Mutating a minibinder against a ubiquinol-cytochrome c chaperone domain

The target is a ubiquinol-cytochrome c chaperone domain-containing protein from Alphaproteobacteria.

Target sequence: MPFRKFKERRRREQIAHDLYVAVINQARLADFYLRFAVPDTLDGRFDLIVLHAFLVMRRLRQVAAEEGGEEAREVAQTLFDLMFADMDQNLRELGVSDMSVGKRVKQMARAFYGRAAAYDDALDSGGAGLAEALRRNLYGTVEGEVAAEAVEGVAGYLLAQSKFLAGQTAAALMAGQVAFQAPEGGS

Starting binder: MRKRVRDYFDSEEDYVIYLVIESLASVGGDSDSSRSKAGVDEDGKVYVETDSGTYRYSKSAIFRVLRWMVPDEEEFEFWAKRVLEILKERSQ

Modelled complex:
């Protein structure tokens, strides 16, 4: 029993790690900064990671509902925790104090669920309100106007990506395999 | 070290209540409120008082957020009940 539990936890951690690597690789594409005007700051970079982690976690929740599996829910939880453990480590490598790191992690975690709920509602409604959610949660630190074309570009990207992920099998995701489409060129 | 987000909180109740309240406030547009007042009104809706106003949510909106936080069905049922009890205790 303990050996089986240890192997299951290690497998789940590997799945979440592989999914997180895919999230990071997609989230750092230059198009988000150069064409879609996402701030190339610590906050903007994290907000893009959150966006892509949300998409994967949303798909894992669909897998859990379709397959009746608590394993997909546990992978989603592990992915969530891995994202913030990575943030904790990144902040420490930048010299942020132990006390400040804890406060920052709690602030970012509270922001995650509010963003997830907003994005999820918008995706369930065919994109209604998605641009507004993005202005608030992806462009929230931008002073001044963000071009509507940039925001609508990311909204279209998120809608298309949600559909692309829905076409990927539960077996693939539970093996740590997820693919993303590149952002479409132009507005 | 395998730190979970819940490990940054003093108790599991604080973790769940803080994130439920702040997630609702974030949906309502107040992402900086660290001490949002929340409770249950006379109609059974959850209210969150923020600097920008008071927002009211159905039970189903709360459960939607809680599903993101709590993957296990038995834990979800426990926390769904417990969250509403705590919010009632905190209201006025």
């Amino acid at each position: 029993m303990p050996f089986r539990k240890f192997k299951e936890r290690r497998r789940r951690e590997q799945i979440a790690h592989d999914l997180y690597v895919a999230v990071i690789n997609q989230a750092r594409l230059a198009d988000f900064y150069l064409r879609f005007a996402v701030p190339d700051t610590l906050d903007g970079r994290f907000d893009l990671i959150v966006l892509h982690a949300f998409l994967v976690m949303r798909r894992l929740r669909q897998v859990a509902a379709e397959e009746g599996g608590e394993e997909a829910r546990e992978v989603a939880q592990t992915l969530f925790d891995l994202m913030f453990a990575d943030m904790d480590q990144n902040l420490r490598e930048l010299g942020v104090s132990d006390m400040s790191v804890g406060k920052r992690v709690k602030q970012m975690a509270r922001a995650f669920y509010g963003r997830a709920a907003a994005y999820d509602d918008a995706l369930d409604s065919g994109g209604a309100g998605l641009a507004e959610a993005l202005r608030r949660n992806l462009y929230g630190t931008v002073e001044g106007e963000v071009a509507a074309e940039a925001v609508e570009g990311v909204a279209g990207y998120l809608l298309a990506q949600s559909k692309f992920l829905a076409g990927q099998t539960a077996a693939a995701l539970m093996a740590g395999q997820v693919a993303f489409q590149a952002p479409e060129g132009g507005s | 070290m395998r730190k979970r987000v819940r490990d940054y909180f003093d108790s599991e109740e604080d973790y769940v209540i803080y994130l439920v309240i702040e997630s609702l406030a974030s949906v309502g547009g107040d992402s900086d409120s660290s001490r949002s007042k929340a409770g249950v009104d006379e109609d059974g809706k959850v209210y969150v008082e923020t600097d920008s106003g008071t927002y009211r949510y159905s039970k189903s909106a709360i459960f939607r957020v809680l599903r993101w936080m709590v993957p296990d069905e038995e834990e979800f049922e426990f926390w769904a009940k417990r969250v509403l009890e705590i919010l009632k205790e905190r209201s006025q």

Every structure and effect on binding described here comes from computation, not experiment.

The first mutant, S31Y, leaves predicted affinity about level. In a binder loop, Ser31 has a backbone hydrogen bond with target Arg110, whereas tyrosine bonds to target Arg115. Binder Arg64 also loses salt bridges to target Asp120 and Asp124. The changes may roughly cancel, and the starting design stays.

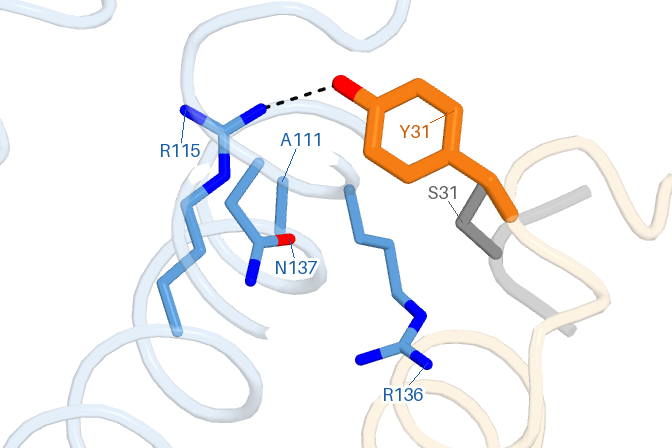
S31Y, with the old side chain gray, the new one orange, and target Ala111, Arg115, Arg136 and Asn137 blue. The close-ups each come from a single predicted structure, whose polar contacts are dashed; some don't hold up in repeat predictions, and the text doesn't count them.

Next comes S33D, whose predicted binding is on par with that of the starting design. This loop position gives up a backbone hydrogen bond with target Arg110, and the aspartate only grazes target Lys103, forming no salt bridge despite their opposite charges. The serine stays.

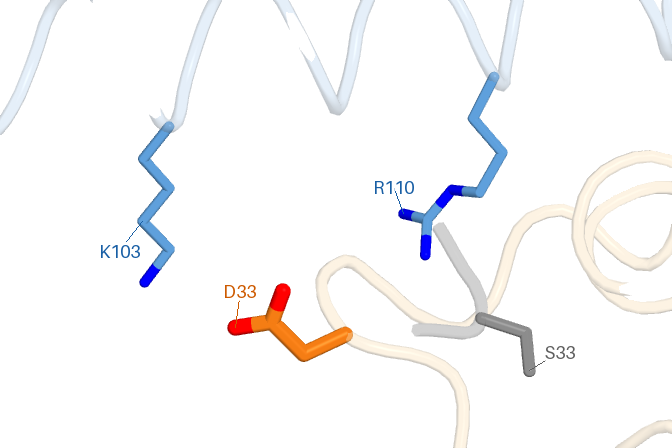
S33D near target Lys103 and Arg110, with the old binder overlaid on the new pose.

Introducing Y15F leaves the binder's modelled grip essentially unchanged. Tyr15, in its first helix, only brushes target Gln77, Phe80 and Tyr113, and phenylalanine makes no lasting contact. The hydroxyl seems to matter little, and the mutation is not kept.

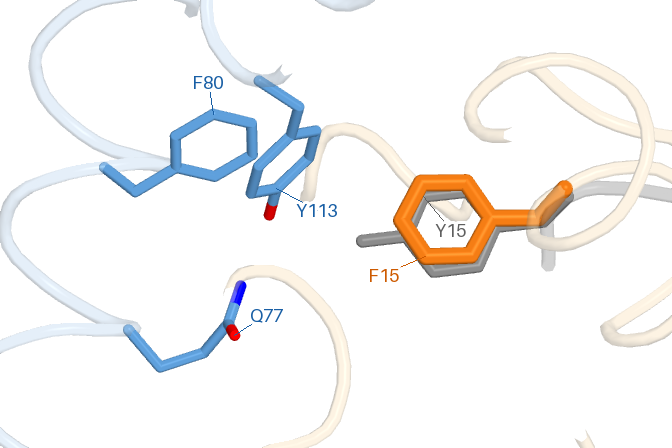
Y15F with target Gln77, Phe80 and Tyr113.

Judged against the starting design, the Y18D mutant's predicted hold is firmer. Tyr18, also in the binder's first helix, rests against target Arg110. Aspartate preserves that contact and adds a salt bridge, a plausible source of the gain, although contacts elsewhere shift too. This becomes the best design so far.

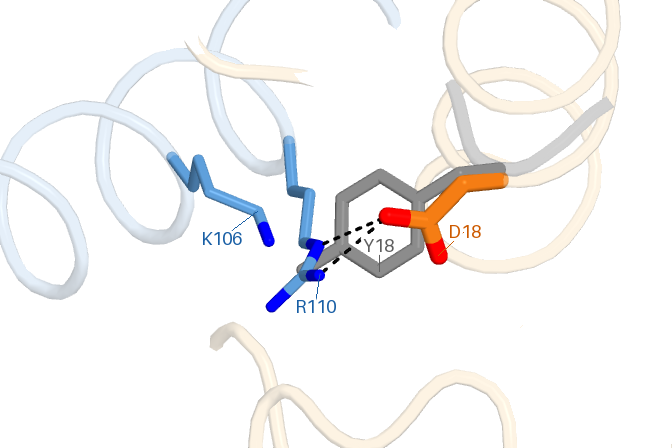
Y18D with target Lys106 and Arg110.

In the M1H mutant, the computed hold is about the same as in the best design so far. The binder's terminal Met1 has no stable partner on the target, and histidine scarcely reaches target Arg9. So marginal a contact probably offers little, and methionine stays.

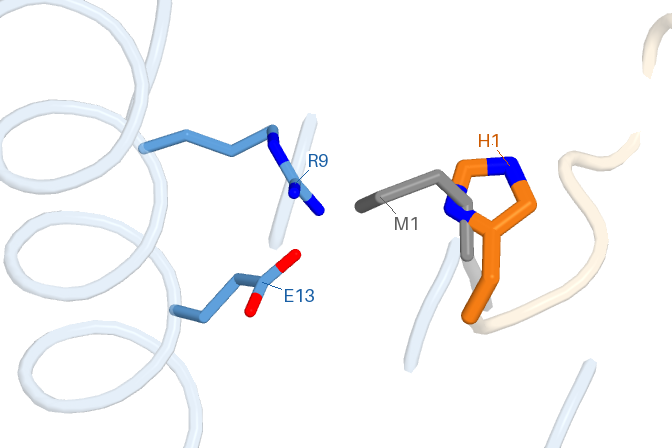
M1H near target Arg9 and Glu13.

With M69I, predicted affinity goes up. In the binder's second helix, both side chains lie against target Tyr113, and the neighbouring binder Trp68 now touches that ring too. The stiffer, branched isoleucine may help organize this hydrophobic cluster. M69I is carried forward with Y18D.

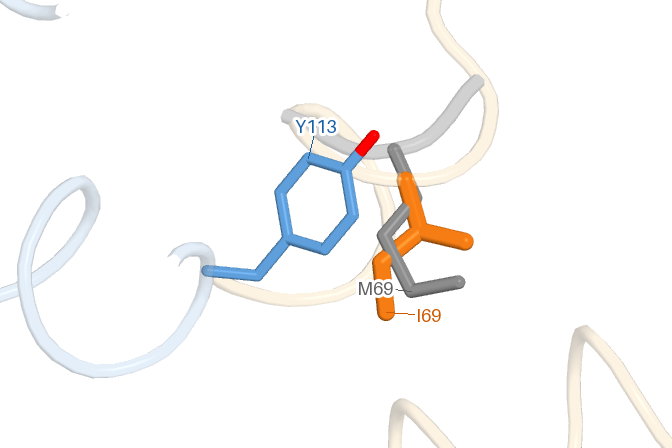
M69I beside target Tyr113.

For D18W, modelled binding is stronger than that of the best design so far. Tryptophan gives up the aspartate's salt bridge to target Arg110 but lies against both that residue and target Lys106. Lysine and arginine have long hydrocarbon stems, and covering them with a broad ring may be worth more than pairing a charge. The original tyrosine reached only the arginine. Trp18 replaces Asp18 in the binder from here on.

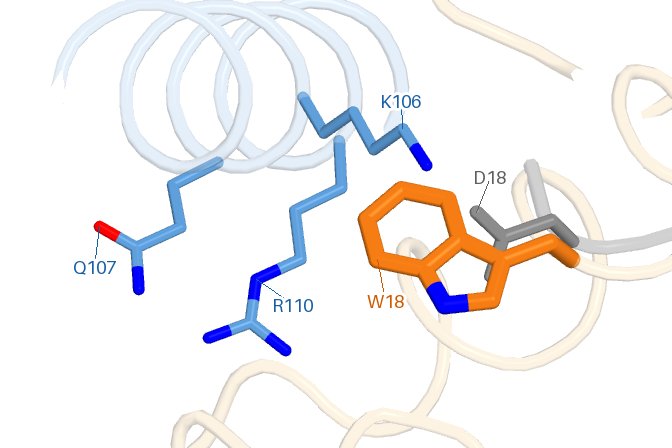
D18W with target Lys106, Gln107 and Arg110.

Adding W68Y to the best design so far greatly loosens its predicted grip. Trp68, in the binder's second helix, nestles among target Phe54, Met57, Arg58, Arg61, Phe112, Tyr113 and Ala116, and hydrogen-bonds to target Asp120. Tyrosine keeps that bond and adds one to Arg61, but loses Met57, Arg58 and Phe112. An extra polar bond apparently cannot make up for an underfilled pocket, so tryptophan stays.

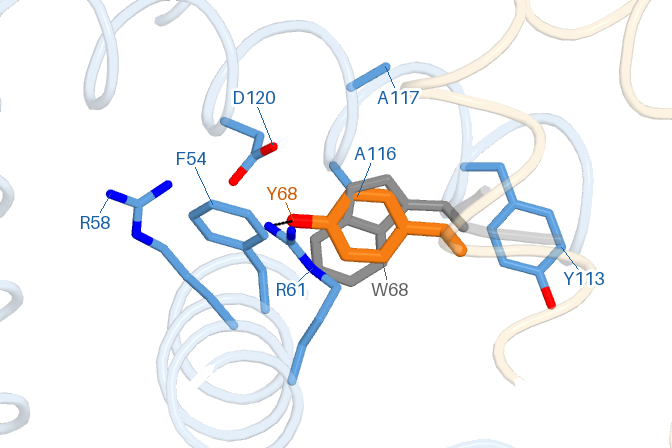
W68Y among target Phe54, Arg58, Arg61, Tyr113, Ala116 and Asp120.

Compared with the best design so far, M1R has a computed hold that is neither firmer nor looser. Binder Met1, which in this model leans on target Leu82, becomes a positive charge near target Arg9. Any repulsion seems to cost little, perhaps because a chain end can move. The mutation is set aside.

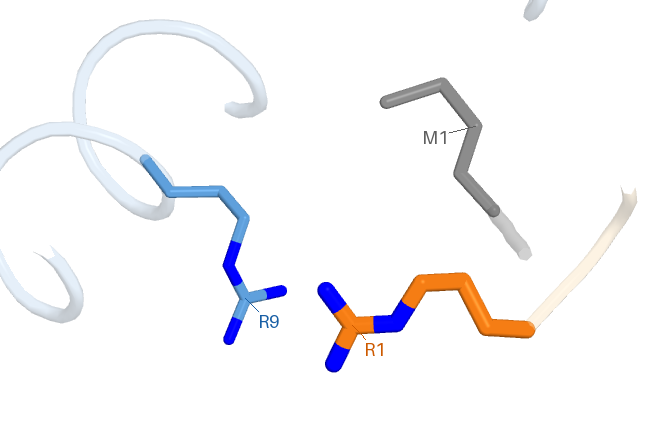
M1R near target Arg9, with the old binder overlaid on the new pose.

In the V5S mutant, the predicted hold is weaker. Val5, in the binder's opening loop, sits on a hydrophobic patch formed by target Phe80, Phe84 and Val105. Small, polar serine only skims target Phe80, Asp81 and Val105, probably leaving the patch poorly covered. Valine is retained.

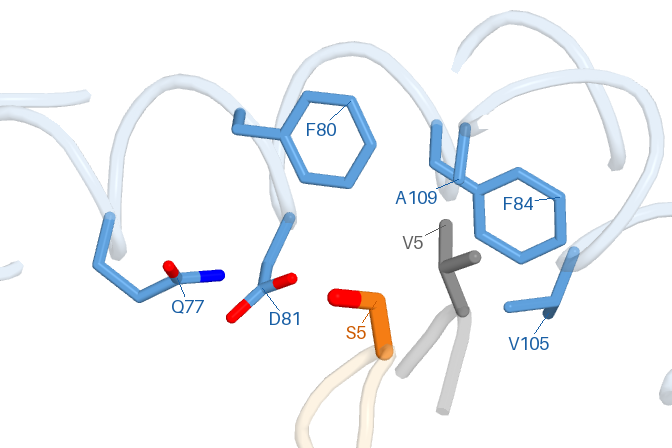
V5S with target Phe80, Asp81, Phe84 and Val105.

With W68M, predicted affinity drops sharply. Methionine touches only target Tyr113 and Ala117, abandoning most of the tryptophan's pocket and its hydrogen bond to target Asp120. Binder Arg64 also loses salt bridges to target Asp120 and Asp124. Hydrophobicity alone appears insufficient without the large ring, and the mutant is dropped.

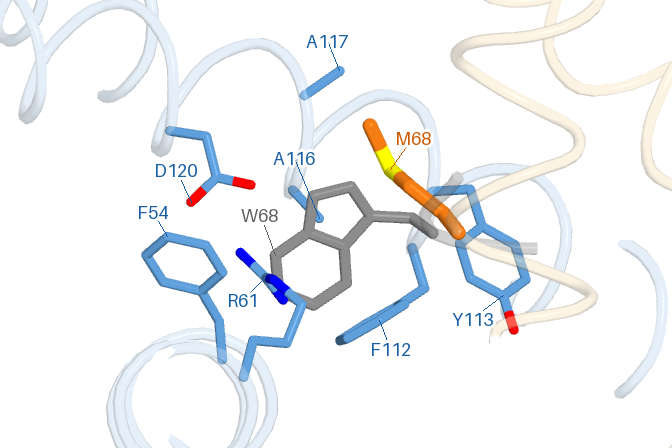
W68M among target Phe54, Arg61, Phe112, Tyr113, Ala117 and Asp120.

Next is V5Y, whose modelled binding is far weaker than that of the best design so far. Tyrosine keeps the valine's contacts with target Phe80 and Val105 but exchanges Phe84 for Ala109. Its bulk may seat the binder differently, since the distant binder Pro71 and Asp72 both lose contact with target Arg73. Valine stays.

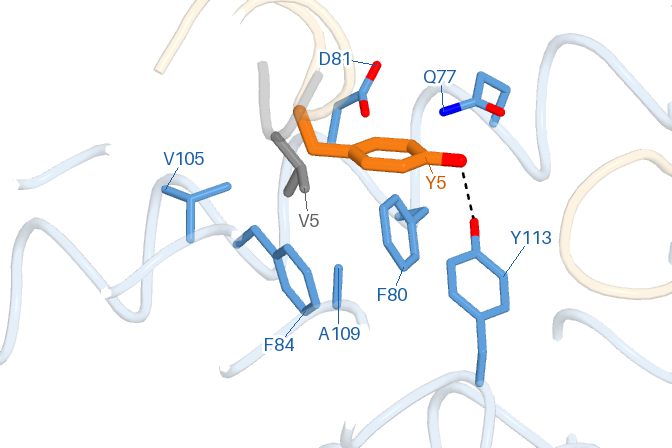
V5Y with target Phe80, Phe84, Val105 and Ala109.

Putting L19M into the best design so far improves its predicted grip. This first-helix position meets target Ala109, Arg110 and Tyr113 both before and after, so its own contacts do not explain the gain. Flexible methionine may let other residues settle: binder Val5 now reaches target Ala109, binder Tyr8 rests on target Lys106, and binder Glu22 gains a backbone hydrogen bond with target Arg110. Met19 joins Trp18 and Ile69 in the binder.

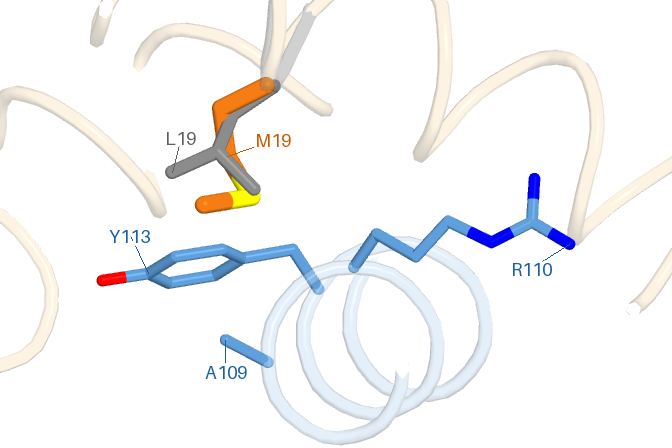
L19M with target Ala109, Arg110 and Tyr113.

Against this updated design, the V5I mutant's computed hold is looser. Isoleucine keeps target Phe80 and Ala109 and picks up Val105, but loses Phe84, as serine and tyrosine do. That shared loss suggests a fit that even one extra carbon disturbs. The mutation is not kept.

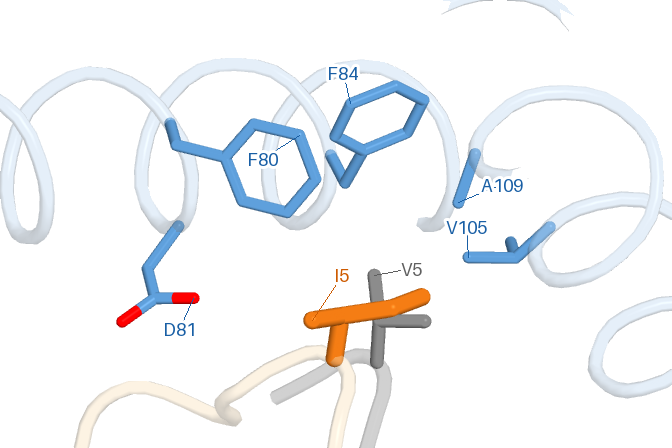
V5I with target Phe80, Phe84, Val105 and Ala109.

In the S31W mutant, the predicted hold is much weaker. The loop serine's backbone hydrogen bond with target Arg110 disappears, tryptophan finds no lasting partner, and binder Glu22 and Ser26 also lose interactions with that arginine. Tyrosine, tolerated in the starting design, finds a replacement bond, so the trouble may be bulk that brings nothing in return. Serine stays.

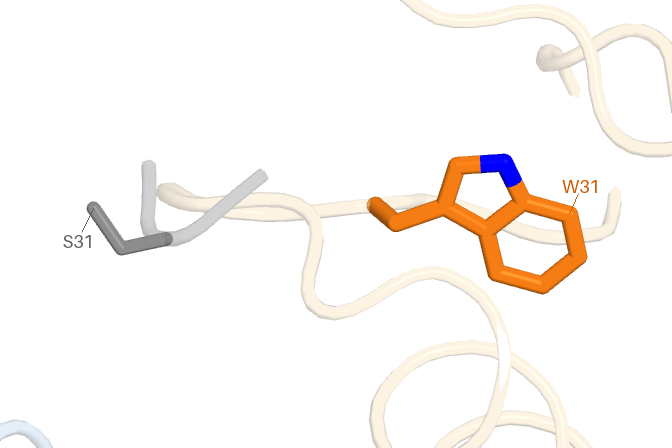
S31W, with the old binder overlaid on the new pose and no target residue near enough to draw.

With F9H, predicted affinity falls steeply. Both rings contact target Lys106 from the binder's opening loop, but binder Tyr8 loses target Val105 and its backbone hydrogen bond with Lys106, while binder Met19 loses target Ala109. The smaller, more polar histidine may support these residues less well. Phenylalanine is retained.

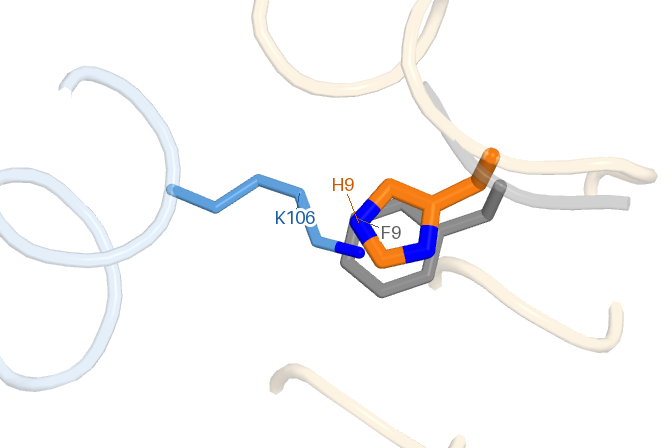
F9H beside target Lys106.

For V65A, computed binding is far weaker than that of the best design so far. Val65, in the binder's second helix, only grazes target Ala117, and alanine makes no stable contact. That difference hardly explains so large a drop. Valine may instead brace the binder's own fold, and it stays.

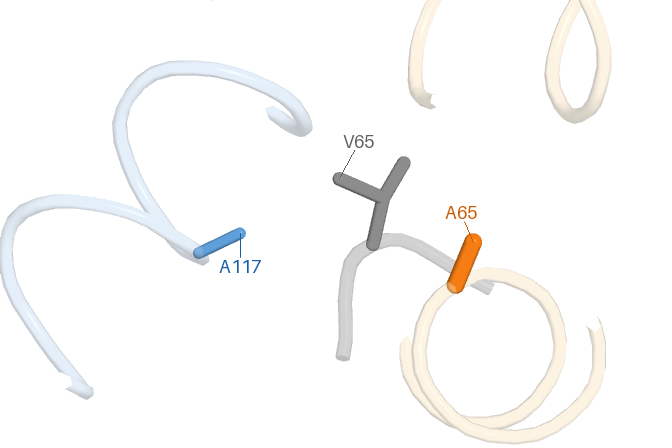
V65A near target Ala117.

Adding R4L leaves the modelled grip about where it was. Arginine and leucine both lie against target Asp81 from the opening loop, and in the mutant binder Arg6 forms a salt bridge with that aspartate. The charge at binder position 4 seems dispensable, but the mutation is not carried forward.

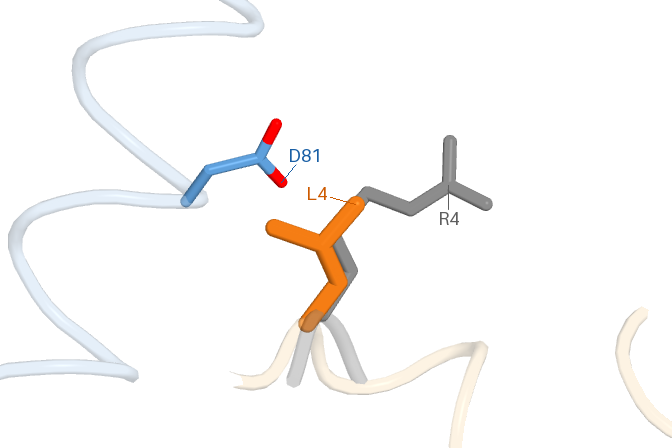
R4L beside target Asp81.

The best design overall carries Y18W, L19M and M69I, and is predicted to bind far better than the start.

Final binder: MRKRVRDYFDSEEDYVIWMVIESLASVGGDSDSSRSKAGVDEDGKVYVETDSGTYRYSKSAIFRVLRWIVPDEEEFEFWAKRVLEILKERSQ

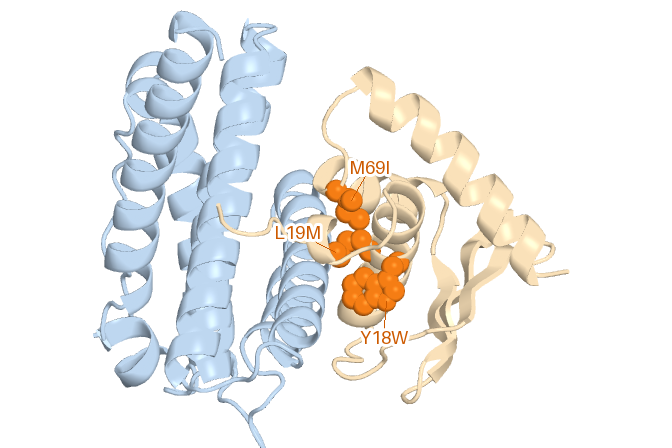
The final complex, with the target pale blue, the binder pale orange and side chains that differ from the start as orange spheres.

The predictions favor a binder that matches this target's hydrophobic surfaces closely in shape. Binder position 68 calls for tryptophan in the pocket around target Phe54, Met57 and Phe112, where tyrosine and methionine fare far worse. Binder position 5 calls for valine against target Phe80 and Phe84, ahead of both the smaller and the larger residues tried. Between these sites, the models prefer binder Trp18 across target Lys106 and Arg110, with binder Met19 and Ile69 against target Tyr113.

The predictions also favor keeping binder Phe9, Ser31 and Val65, despite their modest contacts, and avoiding histidine, tryptophan and alanine at those respective positions. The mutations tried at binder positions 1, 4, 15 and 33 make little predicted difference. A new salt bridge can help modelled binding, but a polar contact gained at the expense of close packing is a trade to avoid here.